User: The target is a bacterial transcription regulator PadR N-terminal domain-containing protein.

Target sequence: MKNHRELLKGSTDHLLLSLIEQEPTYGYQLIKEIGKRSGGYFQFKESTLYPALHRLENEGFIEGKWERLPNGQERRYYYLTESGRRVLNEKRNEWLGFSAAVNLVIEPVKVSEGVKF

Starting minibinder: MDEVLEVLRRMRELVELAPEMPIEEAEREFKELMEEYDEGEDEINEEASDIFERLYPAFYRVIDRKRRQ

In silico complex, binder last:
Amino acid sequence: MKNHRELLKGSTDHLLLSLIEQEPTYGYQLIKEIGKRSGGYFQFKESTLYPALHRLENEGFIEGKWERLPNGQERRYYYLTESGRRVLNEKRNEWLGFSAAVNLVIEPVKVSEGVKF
Amino acid sequence: MDEVLEVLRRMRELVELAPEMPIEEAEREFKELMEEYDEGEDEINEEASDIFERLYPAFYRVIDRKRRQ
């Protein structure tokens, strides 16, 4: 396998949109949740996360809203748009087809102990 | 933590200077600071991350304005 970075680049938008669909959330929480749910396989950093969020927002797939916290500070929460929901569905379908195709090639071919051709 | 906050302060200063800088130079320096920020990963908390989140779009708003000129 060439490296984690190539696989991660293809999955970043899918991961972010999926988590935001489940509930509105903010950047630091996205980093923590991705790390936790992936068992540490994905370890996003702010320098990777915020460019992706900025791009998704500019493309209209998510909407950021500033909300005031009890301590007076503000936090930006992200919400999925209708366009974002459509793109998320497309990415899930693409992943399902891609992963199925990859598995057909990389899984070891069983010796034909029960199948004759 | 002091190192992470210091990098953030330098990023903020860069946002303030960027209107007077060549675009390529400003972007190169901002990206280098983001990498330096990442190197402090164990010291990053919610406060630092919220600051980073505010600075990133502020910087690229300046860059986008310069490109339209």

Model: All structures and outcomes here are computed predictions, unverified by measurement.

User: Is D38H+E46S+E47R in the binder likely to hurt the interaction with the target?

Model: Yes, it is predicted to hurt badly. The binder gives up Asp38, which hydrogen-bonds to target Ser47, and Glu46, which bonds to target Tyr26 and Arg75. Binder Glu47 only grazes the target. No reliable complex emerges, so the starting design remains the reference.

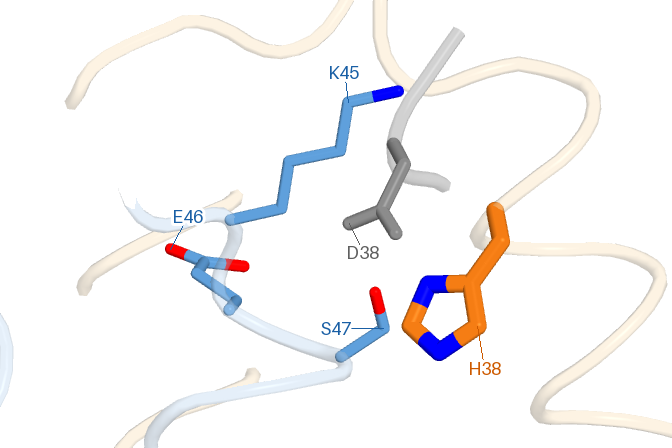
D38H beside target Lys45, Glu46 and Ser47, with the old side chain gray, the new one orange and target residues blue. These views use one predicted model apiece and draw its polar contacts as dashes; the text follows the consensus of the predictions, so the two can differ.

User: Is N45F+E46T harmful or helpful to the complex?

Model: Very harmful, by prediction, with no dependable placement of the binder. Its Asn45 has little contact to lose, but threonine cannot replace its Glu46 salt bridge to target Arg75, which may be the problem.

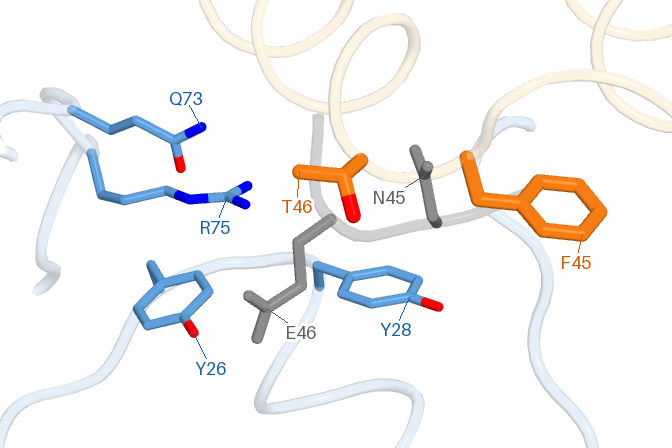
N45F+E46T near target Tyr26, Tyr28 and Arg75.

User: True or false: E41L+E46D strengthens predicted binding.

Model: False; modelled binding gets weaker. Binder Leu41 trades a salt bridge with target Lys45 for a backbone hydrogen bond. Binder Asp46 still pairs with target Arg75 but loses Tyr26, perhaps because it is one carbon shorter than glutamate.

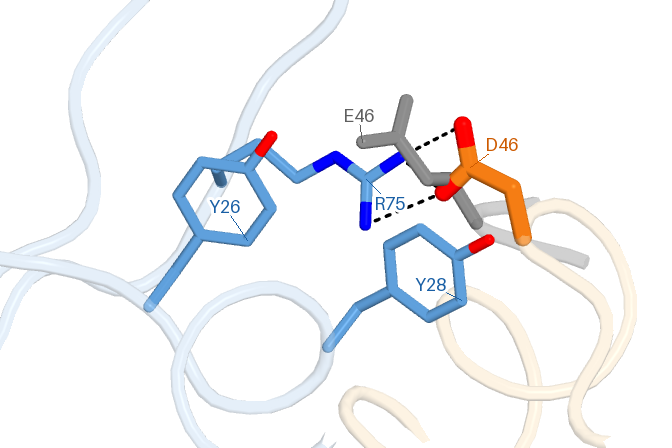
E46D with target Tyr26, Tyr28 and Arg75.

User: Is S49M+D50E+Y56W a gain or a loss for binding?

Model: A predicted loss. Binder Met49 lacks serine's hydrogen bonds to target Glu46 and Tyr50, and binder Glu50 drops the salt bridge to target Arg75. The binder's bulkier Trp56 leaves target Pro51 for Tyr78. The whole binder shifts, obscuring each change's share.

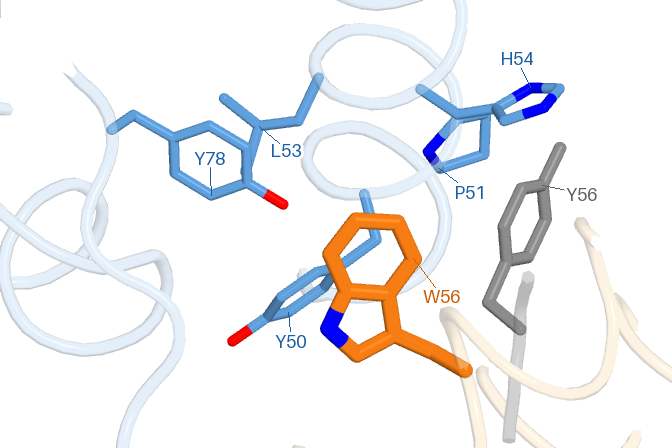
Y56W among target Tyr50, Pro51, His54 and Tyr78.

User: Is M34Y+D38W+E46V likely to hurt the interaction?

Model: Yes, a severe loss is expected, and no convincing complex forms. The new rings may crowd target Ser47, while binder Val46 cannot make glutamate's polar contacts.

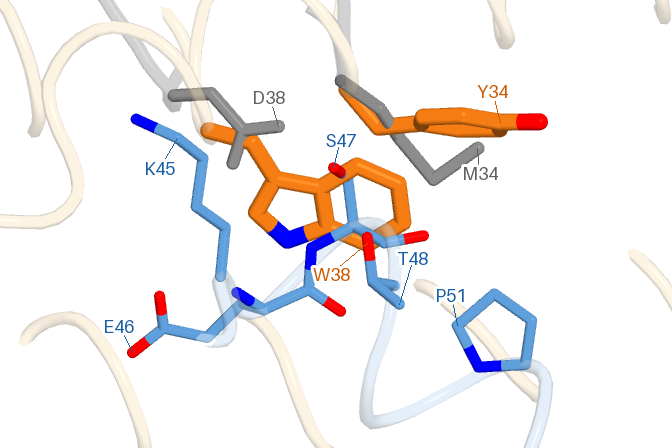
M34Y+D38W laid onto the earlier design's pose, near target Lys45, Glu46 and Ser47.

User: Is D50M+Y56F+P57Y harmful or helpful?

Model: Helpful, by prediction, and this design becomes the reference. Where proline merely brushes target His54, binder Tyr57 packs against target Trp66 and Arg76 and hydrogen-bonds to Glu57 and Tyr78. Binder Phe56 keeps tyrosine's packing partners, while Met50 exchanges a salt bridge for packing against target Gln73 and Arg75. The new tyrosine plausibly drives the gain, though it is not tested alone.

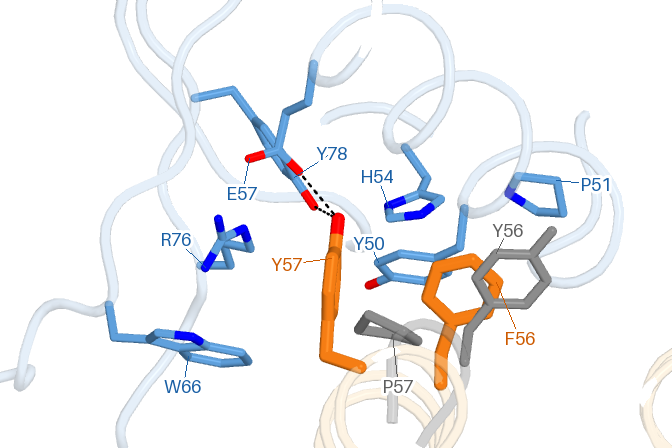
Y56F+P57Y with target Tyr50, His54, Glu57, Trp66 and Tyr78.

User: True or false: M34K+E35H+E46W+S49N strengthens predicted binding.

Model: False; it is predicted to weaken sharply. Binder Trp46 rests on target Tyr28 but loses the hydrogen bonds to Tyr26 and Arg75. Binder Lys34, His35 and Asn49 preserve their predecessors' contacts, making tryptophan the main suspect.

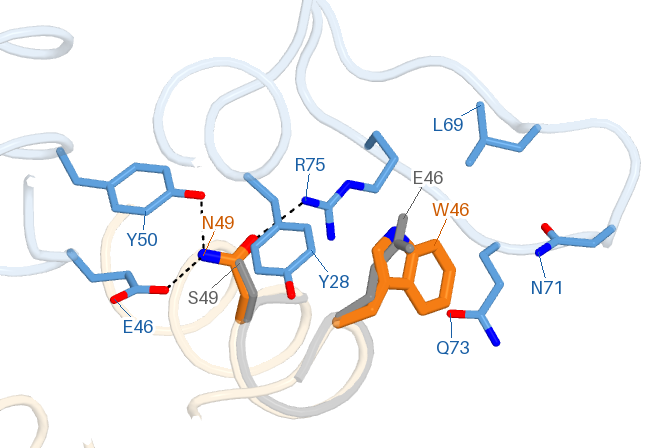
E46W+S49N near target Tyr28, Glu46, Tyr50 and Arg75.

User: Is M50E+F52Y+F56L a gain or a loss?

Model: Seemingly a loss in the model. Binder Leu56 reaches target Tyr50 but no longer Pro51 or His54, suggesting that this surface needs a broad ring. Binder Glu50 and Tyr52 retain the earlier packing.

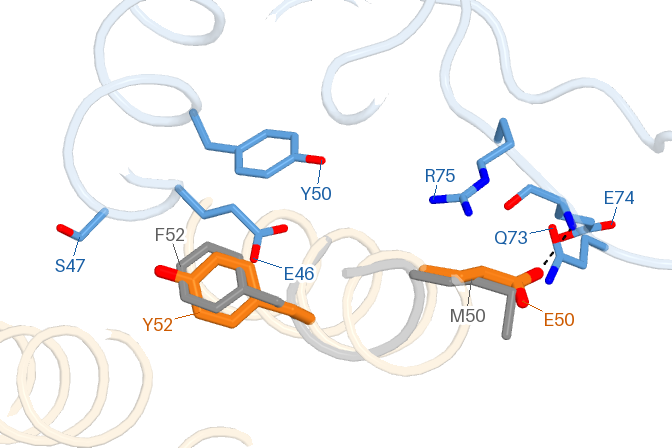
M50E+F52Y beside target Glu46, Tyr50, Gln73 and Arg75.

User: Is R54Y+Y57K likely to hurt the interaction?

Model: Yes, it is expected to. Binder Tyr54 leans on target Trp66 in place of arginine's salt bridge to Glu74. Binder Lys57 pairs with target Glu57, but loses the hydrogen bond to Tyr78 and brings positive charge near Arg76, which may offset that pairing.

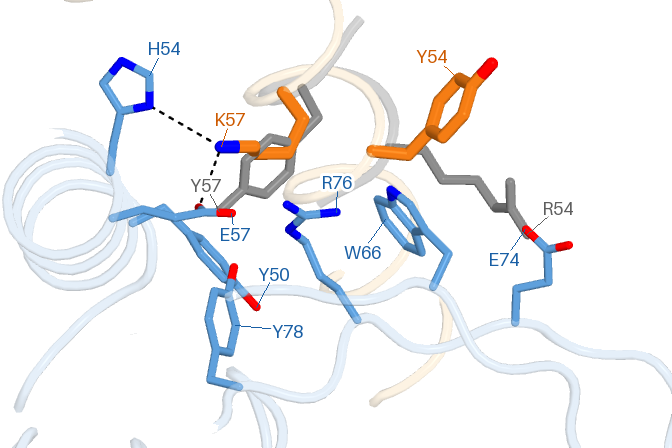
R54Y+Y57K with target Glu57, Trp66, Glu74 and Arg76.

User: Is S49K+F56L+Y57I harmful or helpful?

Model: Very harmful, as modelled. Binder Ile57 keeps the packing but has no hydroxyl for target Glu57 and Tyr78. Binder Leu56 again loses target Pro51 and His54, and binder Lys49 hydrogen-bonds to target Tyr28 instead of Glu46 and Arg75. These losses probably add up.

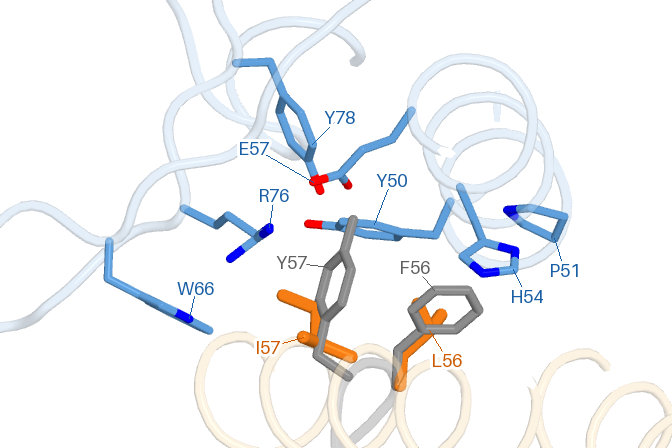
F56L+Y57I among target Pro51, His54, Glu57 and Tyr78.

User: True or false: E41D+Y60H strengthens predicted binding.

Model: False; predicted binding is essentially unchanged, and the reference stays. The binder's shorter Asp41 loses the salt bridge to target Lys45, while its His60 settles against target His54. The effects may cancel, or both may be small.

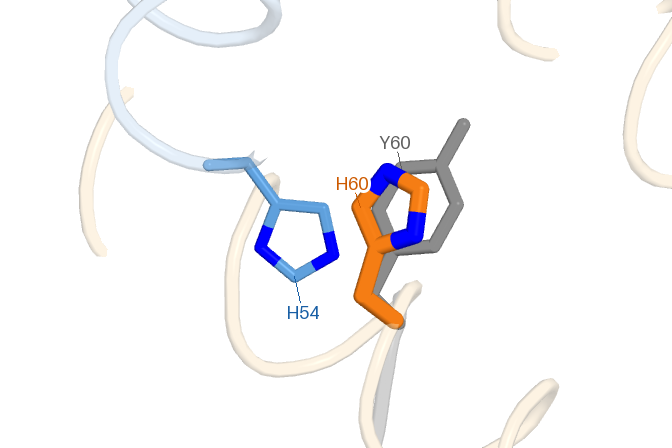
Y60H beside target His54.

User: Is Y37R+N45F+E46Y+E53Q a gain or a loss?

Model: A large predicted loss. Binder Arg37 gains a salt bridge to target Glu46, and binder Phe45 hardly engages. However, binder Tyr46 loses the hydrogen bond to target Tyr26, and binder Gln53 loses the salt bridge to target Arg75. Removing both acids near that arginine may be costly.

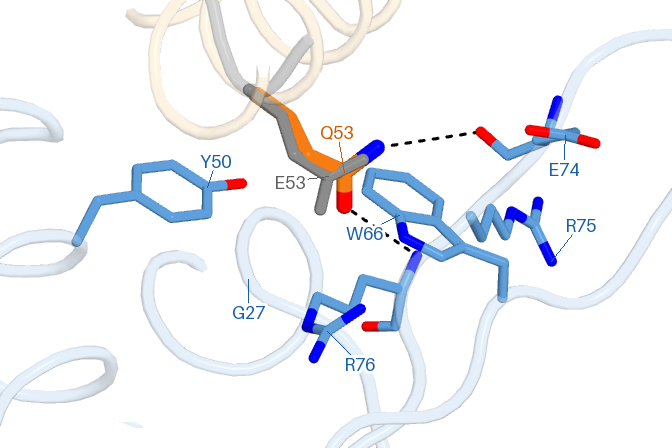
E53Q with target Tyr50, Trp66, Arg75 and Arg76.

User: Is N45M+E46I+E53W+R54K likely to hurt the interaction?

Model: Yes, it is predicted to hurt greatly, leaving no trustworthy structure. The binder again loses Glu46 and Glu53, along with Arg54, the partner of target Glu74. Hydrophobic replacements for the acids probably suit this charged patch poorly.

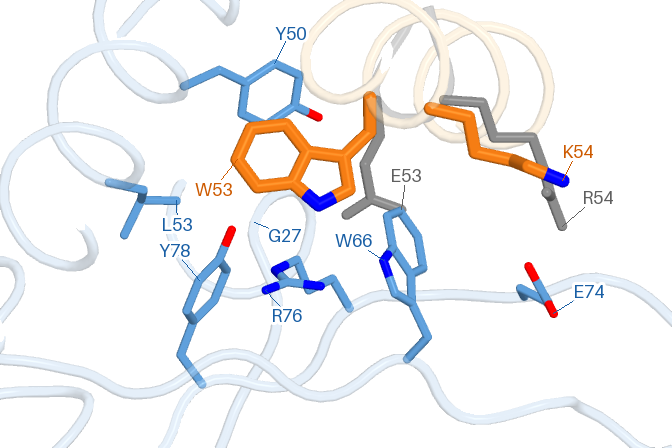
E53W+R54K near target Tyr50, Trp66, Glu74 and Arg76.

User: Is N45D+E53S harmful or helpful?

Model: Helpful, by prediction, and it becomes the reference. Binder Ser53 touches only target Tyr50, giving up Trp66, Arg75 and Arg76, while binder Asp45 still just skims target Tyr28. Backbone hydrogen bonds to target Lys45 appear elsewhere, but the contacts do not clearly explain the gain.

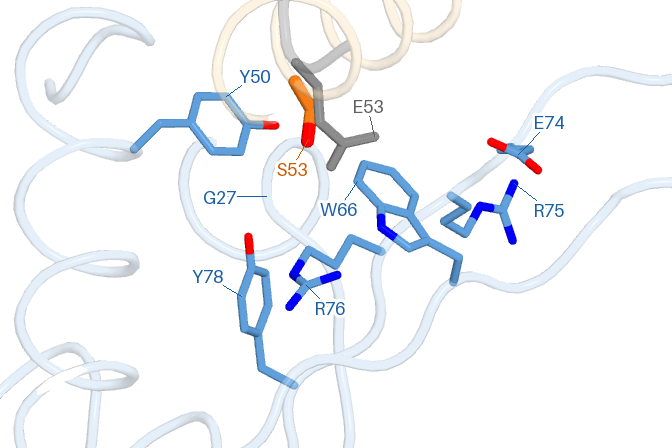
E53S among target Tyr50, Trp66, Arg75 and Arg76.

User: True or false: E41N+E46F+F52H+Y60T strengthens predicted binding.

Model: False; computed binding gets much weaker. Binder Phe46 lies against target Tyr26, Tyr28 and Leu69, but forfeits glutamate's hydrogen bond and salt bridge. Binder His52 loses target Tyr50, and binder Asn41 loses target Lys45. New packing, including binder Thr60 against target His54, apparently cannot compensate.

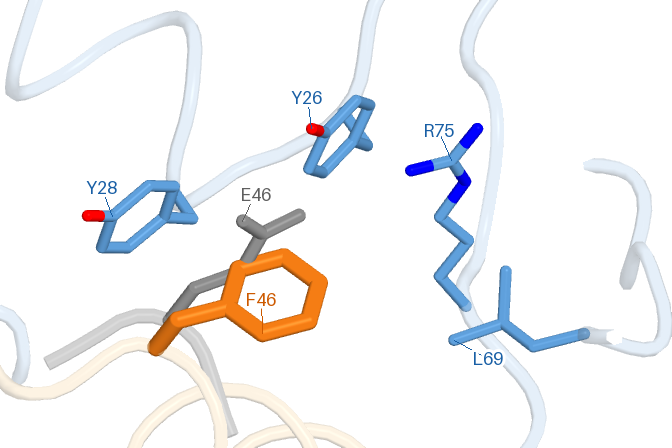
E46F with target Tyr26, Tyr28, Leu69 and Arg75.

User: Is M34K+E35L+S53F a gain or a loss?

Model: A large loss in the model. Binder Phe53 adds packing against target Trp66 and Arg76, binder Lys34 still meets target Ser47, and binder Leu35 makes no lasting contact. Binder Asp38 loses some of its hold on target Ser47, which may contribute, but the size of the drop is unexplained.

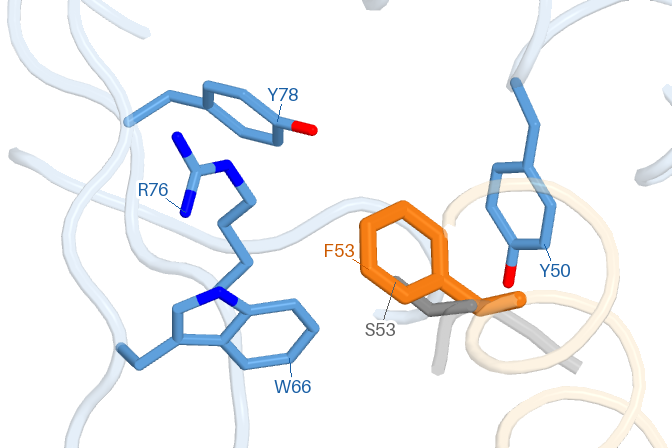
S53F beside target Tyr50, Trp66, Arg76 and Tyr78.

User: Is Y37F+M50D+V62I+D64E likely to hurt the interaction?

Model: No, it is actually predicted to help, and it becomes the reference. Binder Asp50 restores its salt bridge to target Arg75, a plausible but unisolated cause. Binder Phe37 stays against target Glu46, while binder Ile62 and Glu64 make no stable target contact.

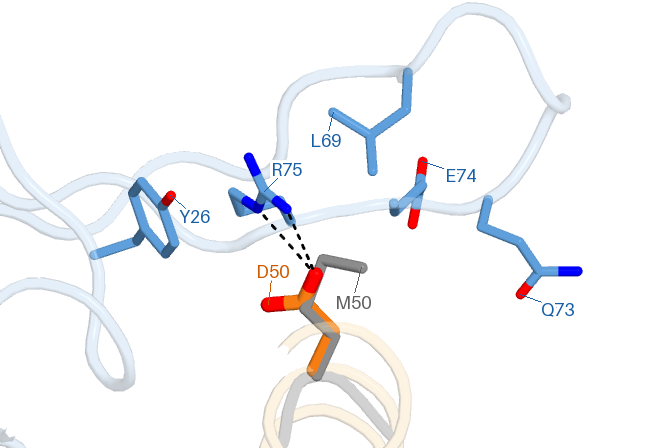
M50D near target Leu69, Gln73 and Arg75.

User: Which design is best overall, and what does this target want?

Model: The current reference, predicted to be far better than the start, carries Y37F+N45D+E53S+Y56F+P57Y+V62I+D64E.

Its sequence: MDEVLEVLRRMRELVELAPEMPIEEAEREFKELMEEFDEGEDEIDEEASDIFSRLFYAFYRIIERKRRQ

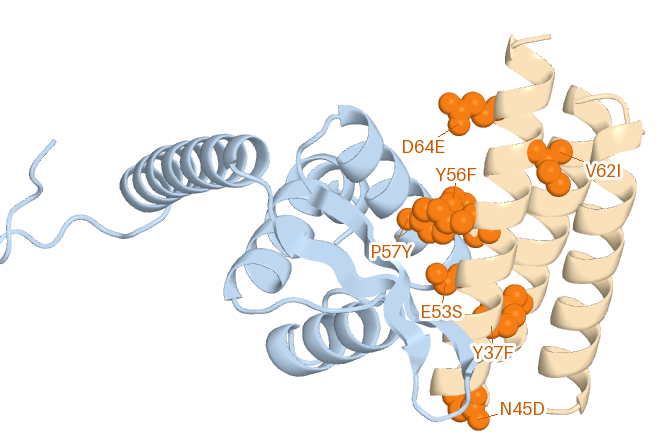
The final complex, with the target pale blue, the binder pale orange and side chains that differ from the start as orange spheres.

The predictions favor an interface carried mainly by the binder's third helix, though every preference is inferred from combined changes. They favor binder Glu46 and Asp50 around target Arg75, with the glutamate also reaching target Tyr26. Every design replacing that glutamate fares worse, and the one with aspartate suffers least.

They also favor aromatics: binder Phe52 and Phe56 around target Tyr50, and binder Tyr57, which combines packing against target Trp66 and Arg76 with hydrogen bonds to Glu57 and Tyr78. Small serines suit binder positions 49 and 53, and binder Arg54 suits target Gln73 and Glu74. On the binder's second helix, Met34, Phe37 and Asp38 cover target Lys45 through Ser47.

In the binder, the predictions argue against leucine at 56, lysine or isoleucine at 57, bulky residues at 49 or 53, and above all giving up the charge at 46, even for extra packing.